Our target is a bacterial DUF1858 domain-containing protein: MKVLDLKKSLKEIVEEHPEVLDIMKELGFNEIVKPGMINTVGRVMTIPKGALMRGIDLDKIKETFKSKGFEIKD

Our starting binder is a nanobody of 116 residues: EVQLVESGGGLVQAGGSLRLSCAASGSIEDDDILGWYRQAPGKQRVVVASILGDVLKIYSNSVKGRFTISRDNAKNTVYLQMNSLKPEDTAVYYCWLLDSSDEQYWGQGTQVTVSS

Co-folded model of the target and the binder:
């Protein structure tokens, strides 16, 4: 069982679960998937913060991750 | 508690420009997220532009290429340069800050009216 801890930085989450980067791309987070961005911005970015910056419903993002086999930890 | 005060709104003809400013009552940190939301009459408040540090700027599709967000942490201020304004840009524009503790702060809003 894979756990997605929403308090962790995006960089930490991607290091633990590399497939998260592709899932974020599917959700429309195209800026963070660019080369070098995960190692800079990704150190301070979290999934909830990214959702707010883009105006995307966090619950929709959680549903997508659950469908990919993640359990959400807040 | 952070207080945000917008200024620079007004009435402008289509095709014109306005520059919105938002002054924060406290220090703005590099990892604070700042942005602008707008709300047209009868509609939901929606994001217009967001900025994290000086590296990540995100714009809604409707304003991309016309609006520019910037920040000056030394002045505790965030800006929105609005060019090529359209009547559909008419709204109350709200300054918005998300701090490192996930607390959100909103300004009082400033009216922007774009006449044809």
């Amino acid at each position: 069982m894979k756990v997605l801890d929403l308090k962790k930085s995006l960089k930490e989450i991607v290091e633990e679960h590399p497939e998260v980067l592709d899932i974020m791309k599917e959700l429309g987070f195209n800026e963070i998937v660019k080369p070098g961005m995960i190692n800079t911005v990704g150190r301070v970015m979290t999934i909830p913060k990214g959702a707010l910056m883009r105006g995307i419903d966090l619950d929709k993002i959680k549903e997508t991750f659950k469908s990919k086999g993640f359990e959400i930890k807040d | 508690e952070v207080q945000l005060v917008e200024s620079g709104g007004g009435l402008v003809q289509a095709g014109g420009s306005l520059r919105l400013s938002c002054a924060a009552s406290g220090s703005i940190e590099d990892d604070d997220i700042l942005g602008w939301y707008r709300q047209a009459p009868g509609k939901q408040r929606v994001v217009v532009a967001s900025i994290l540090g000086d590296v990540l700027k995100i714009y809604s599709n409707s304003v991309k290429g016309r609006f520019t967000i910037s920040r000056d942490n030394a002045k505790n201020t965030v800006y929105l340069q609005m060019n090529s304004l359209k009547p559909e840009d008419t709204a109350v524009y709200y300054c918005w800050l998300l701090d490192s503790s996930d607390e959100q702060y909103w300004g009082q809003g400033t009216q922007v009216t774009v006449s044809s």

The site is mostly helical and centres on target Lys49, Leu52, Met53 and Arg54. The nanobody's Ile33, Ser50, Leu52, Leu56 and Ile58 gather around target Met53, while its Trp96, Leu98 and Gln104 cover target Leu52. Binder Tyr37 and Ser50 hydrogen-bond to the backbone of target Leu52 and Met53, respectively.

Numbering is sequential along each chain, not by an antibody scheme. All the structures and outcomes we discuss are computed, not measured. Each mutant is built on the best design so far, which we call the working design.

We begin with S100D in the binder's CDR3, which leaves predicted binding about as it is. Serine and aspartate both only graze target Lys49, so the new negative charge forms no salt bridge with it. We keep the starting design.

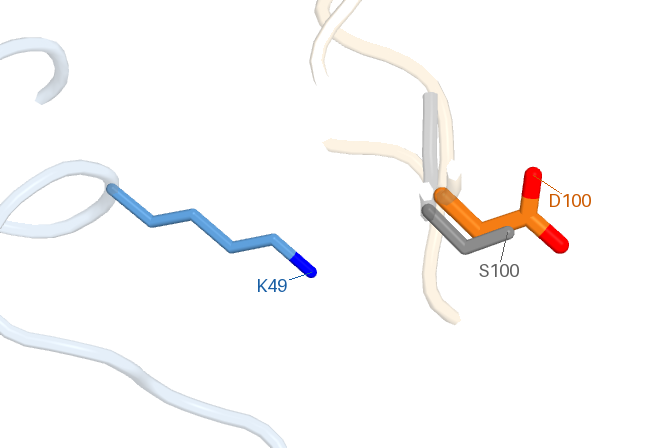
S100D beside target Lys49, with the old side chain gray, the new one orange and target residues blue. Here and below, any dashes link polar atoms that lie close in one sampled model; the description keeps to bonds found in a majority of the models.

I58K, compared with the working design, is predicted to reduce affinity sharply. Binder Ile58, in CDR2, rests against target Met53 and Arg54, and with lysine there the nanobody cannot be placed reliably. A plausible reason is repulsion between the lysine and that arginine.

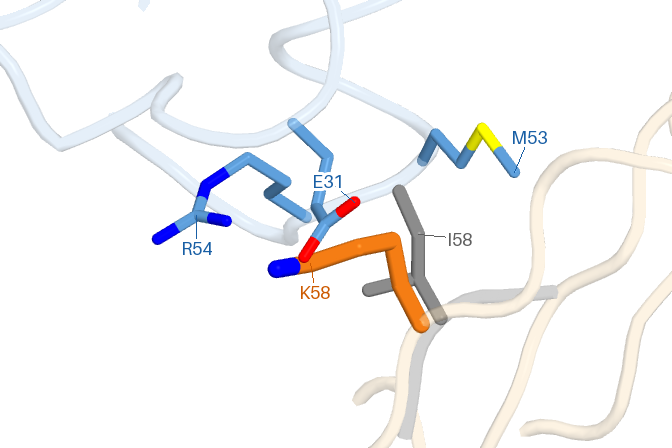
I58K with target Glu31, Met53 and Arg54.

Next we evaluate L52V+S100D. This mutant is expected to bind more weakly than the working design. Binder Val52 still meets target Met53, and Asp100 only brushes target Lys49. Contacts even appear with target Val41, Met45 and Arg54, so the contacts do not explain the decline. Since S100D alone is neutral, suspicion falls on the shorter, branched valine in CDR2.

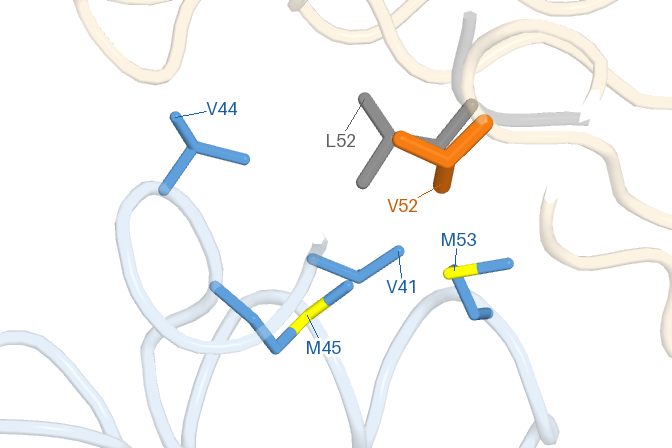
L52V with target Val41, Val44, Met45 and Met53.

With S50L+I58L, the binder's modelled hold on the target loosens greatly, and no dependable binding position emerges. Both CDR2 residues normally touch target Met53. Leucine at 50 adds bulk and lacks serine's hydroxyl, which may cost the hydrogen bond to the target backbone, but we cannot separate the two changes.

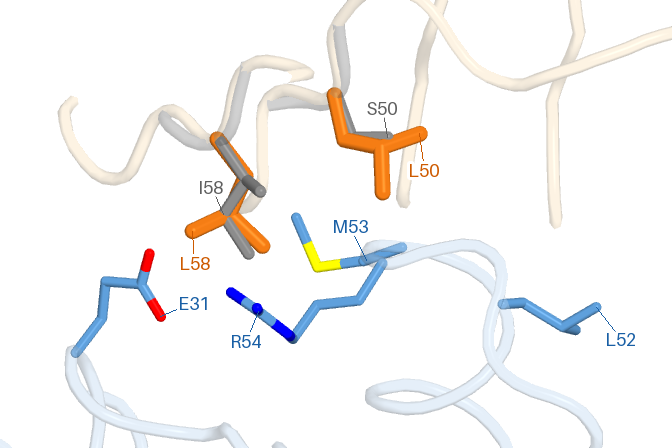
S50L+I58L laid onto the earlier design's pose, with target Glu31, Leu52, Met53 and Arg54.

The CDR2 pair S50L+I51P greatly weakens predicted binding, and again the complex is uncertain. Binder Ile51 hardly reaches target Met53, but proline could distort the strand that carries its neighbours. S50L is common to this mutant and the previous one, which is suggestive without isolating it.

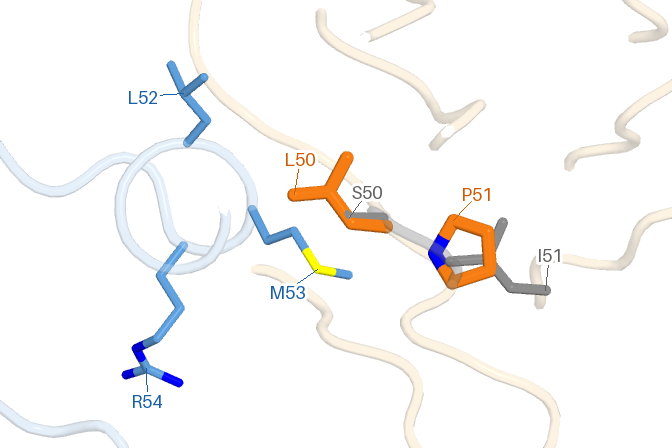
S50L+I51P laid onto the earlier design's pose, with target Leu52, Met53 and Arg54.

I58E+W96F is predicted to enhance affinity over the working design. Binder Glu58 gives up isoleucine's contact with target Met53 and forms a salt bridge with target Arg54, despite lying near the like charge of target Glu31. In CDR3, Phe96 covers target Leu52 as tryptophan did. In the framework, Tyr37 now leans on target Leu52 and Val47 on target Arg54 and Gly55, while binder Leu56 loses target Val41.

Charge pairing would explain why glutamate and lysine fare so differently at 58, although W96F may contribute. We carry both changes forward.

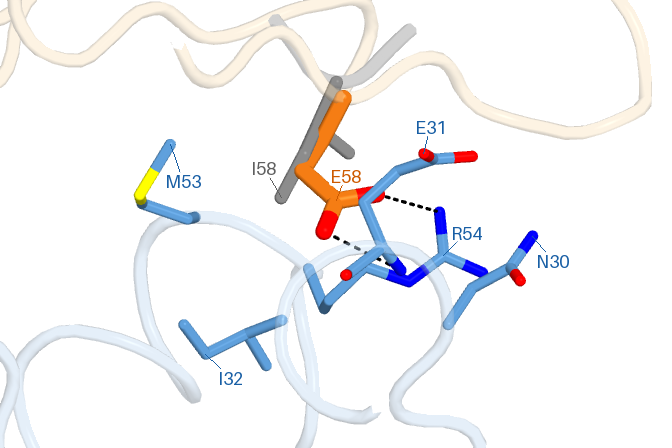
I58E with target Asn30, Glu31, Ile32, Met53 and Arg54.

We turn to L52R+D102S. This mutant is computed to bind far more weakly than the working design, with no trustworthy placement on the target. Arginine puts a long, charged side chain where binder Leu52 lay against hydrophobic target Met53, and D102S removes a CDR3 negative charge near target Lys49. Either could be responsible.

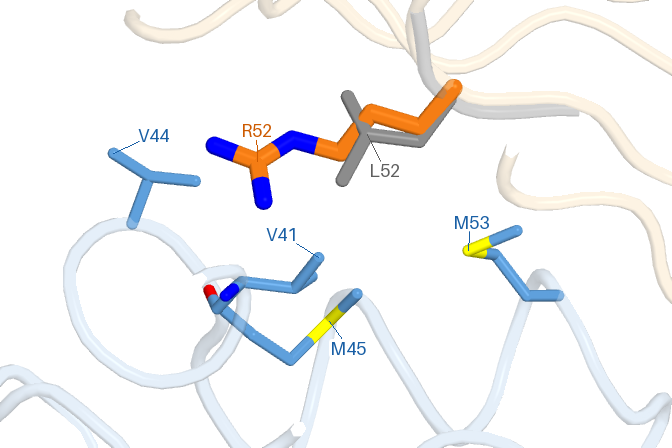
L52R laid onto the earlier design's pose, with target Val41, Val44, Met45 and Met53.

With D99T, the predicted hold tightens. This CDR3 position only skims target Lys49, before and after, and the gains lie elsewhere. Binder Ser100 makes a backbone hydrogen bond with that lysine, and binder Asp31 settles against target Val44, as it does in the starting design. Threonine may act indirectly, by adjusting the loop's shape. D99T joins the working design.

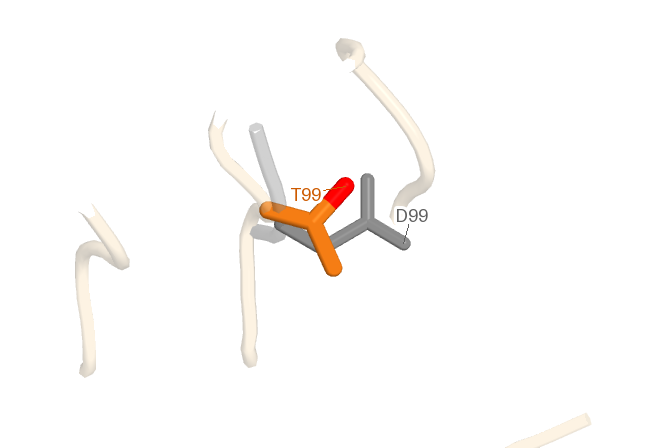
D99T, with no target residue close enough to be drawn.

V55S, in CDR2, leaves computed binding essentially as it is. Either side chain sits at the fringe of target Met37 and Val41, so trading a hydrophobic group for a polar one apparently costs little. The working design stays as it is.

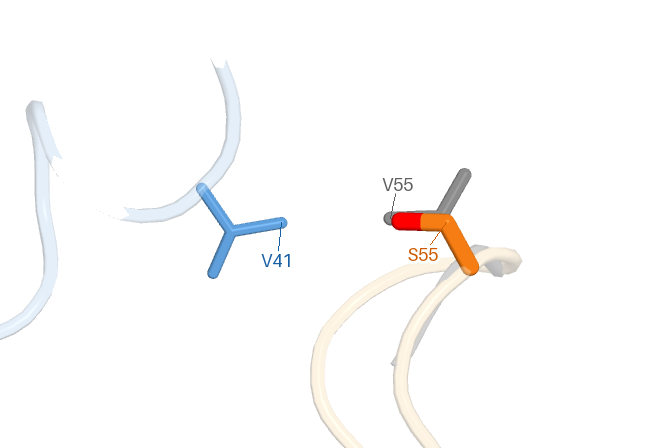
V55S with target Val41.

I51Y+L98F is predicted to reduce affinity far below that of the working design. Binder Tyr51 stays marginal to target Met53, while Phe98 keeps leucine's contacts with target Lys49 and Leu52 and adds Pro48. However, the backbone hydrogen bonds from binder Tyr59 to target Arg54 and from binder Ser100 to target Lys49 disappear, as does a salt bridge between binder Asp102 and that lysine. One or both rings may push the partners out of register.

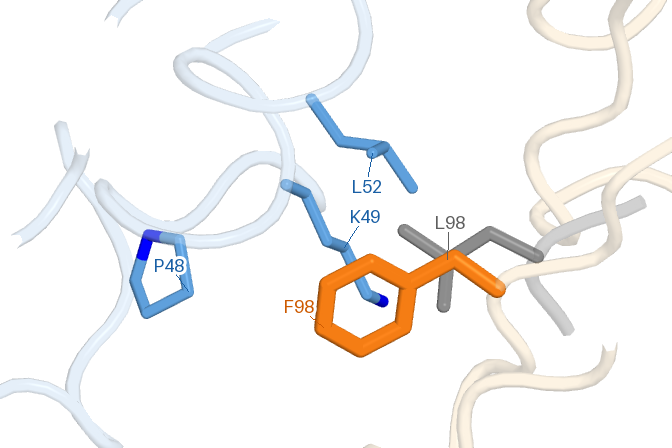
L98F with target Pro48, Lys49 and Leu52.

Now we evaluate I33F, which is expected to bind far more weakly than the working design. Binder Ile33, in CDR1, fits against target Lys49 and Met53, and with phenylalanine no convincing complex is found. Both side chains are hydrophobic, so size or shape is the likely problem.

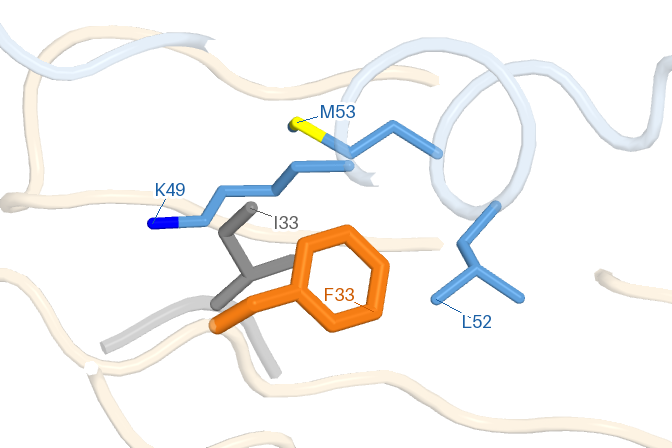
I33F with target Lys49, Leu52 and Met53.

With F96L+S100N, the modelled hold loosens considerably. Binder Leu96 still touches target Leu52, but binder Tyr37 no longer presses against that residue, and Asn100 lacks the backbone hydrogen bond to target Lys49. An aromatic ring at 96 may help organise this patch, though neither change is tested alone.

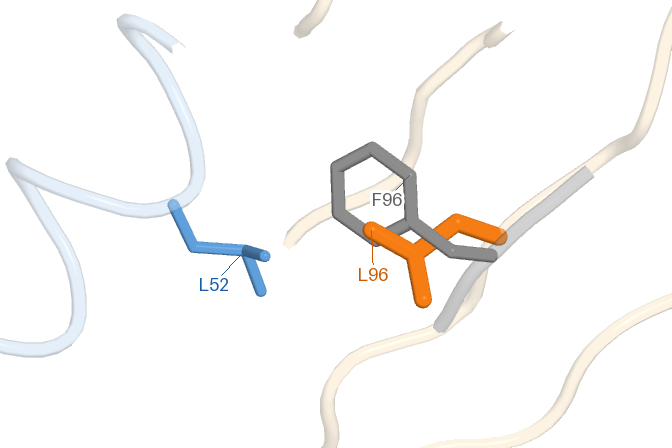
F96L with target Leu52.

The CDR2 pair G53R+V55S strengthens predicted binding. Binder Gly53 has no steady target contact, whereas Arg53 lies against target Val44, presumably using the hydrocarbon part of its long side chain. Binder Ser55 remains at the edge of target Met37 and Val41. Because V55S alone is neutral, the gain probably comes from arginine. Both changes enter the working design.

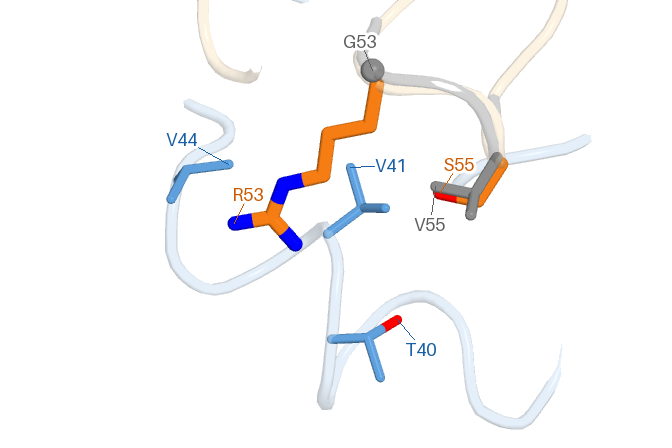
G53R+V55S with target Thr40, Val41 and Val44.

I33L+S100E, compared with this working design, is predicted to reduce affinity steeply. Binder Leu33 keeps target Lys49 and Met53 and adds Leu52, and binder Glu58 gains target Met53, but Glu100 loses the backbone hydrogen bond to target Lys49. Added contacts evidently need not mean a better fit. The cause could be leucine's different branching, the change in CDR3, or both.

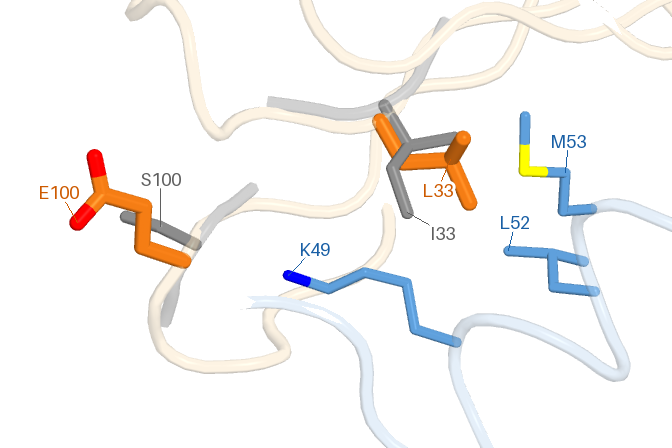
I33L+S100E with target Lys49, Leu52 and Met53.

We evaluate L56I, and this mutant is computed to bind far more weakly. In the working design, Leu56 of CDR2 spans target Glu31, Ile32, Met37, Val41 and Met53, of which isoleucine retains only Val41. The side chains are the same size, so branching nearer the backbone probably keeps isoleucine from filling this largely hydrophobic patch.

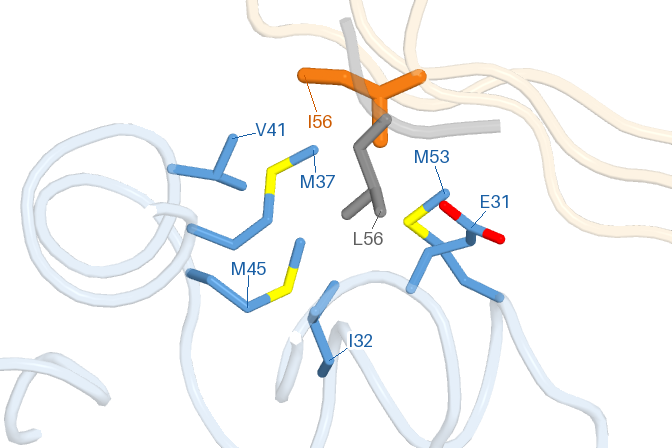
L56I with target Glu31, Ile32, Met37, Val41, Met45 and Met53.

With S100T, the predicted hold is about unchanged. Binder Thr100 loses the backbone hydrogen bond and only grazes target Lys49. That bond therefore seems dispensable, and its loss alone is unlikely to explain the earlier large declines. We keep serine.

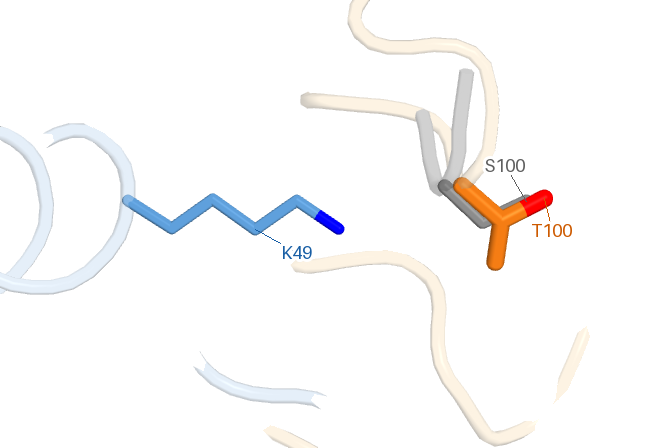
S100T with target Lys49.

The best design overall carries G53R+V55S+I58E+W96F+D99T. It is predicted to bind far better than the starting nanobody, and its interface is modelled with confidence.

Here is its sequence: EVQLVESGGGLVQAGGSLRLSCAASGSIEDDDILGWYRQAPGKQRVVVASILRDSLKEYSNSVKGRFTISRDNAKNTVYLQMNSLKPEDTAVYYCFLLTSSDEQYWGQGTQVTVSS

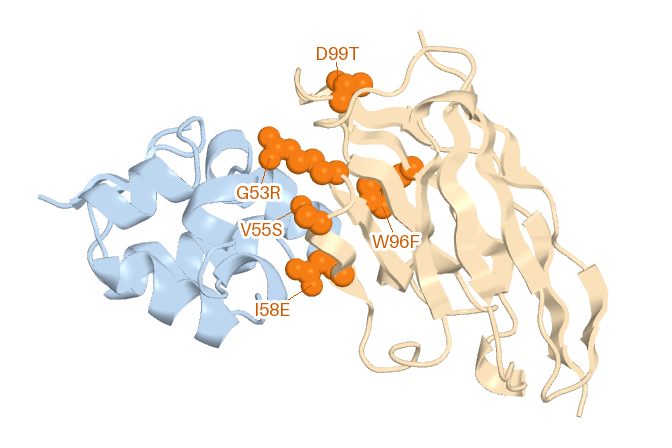
The whole final complex, with the target pale blue, the binder pale orange and the side chains that differ from the start as orange spheres.

So what does this target want from a binder? The predictions favor closely fitted hydrophobic side chains around target Met53, supplied by binder Ile33, Leu52 and Leu56, with small Ser50 bonding to the target backbone. Over target Leu52, they favor binder Tyr37, Leu98 and an aromatic ring at 96. Around that core, they favor glutamate at binder 58 to pair with target Arg54, arginine at binder 53 to reach target Val44, and threonine over aspartate at binder 99. Binder position 55 tolerates serine, and 100 tolerates aspartate or threonine.

The clearest things to avoid in the binder are lysine at 58, phenylalanine at 33 and isoleucine at 56, and probably valine at 52. Leucine at 33, 50 or 96, proline or tyrosine at 51, arginine at 52 and phenylalanine at 98 are also suspect, though only from paired changes. In the hydrophobic core, the predictions favor matching a side chain's shape as well as its chemistry.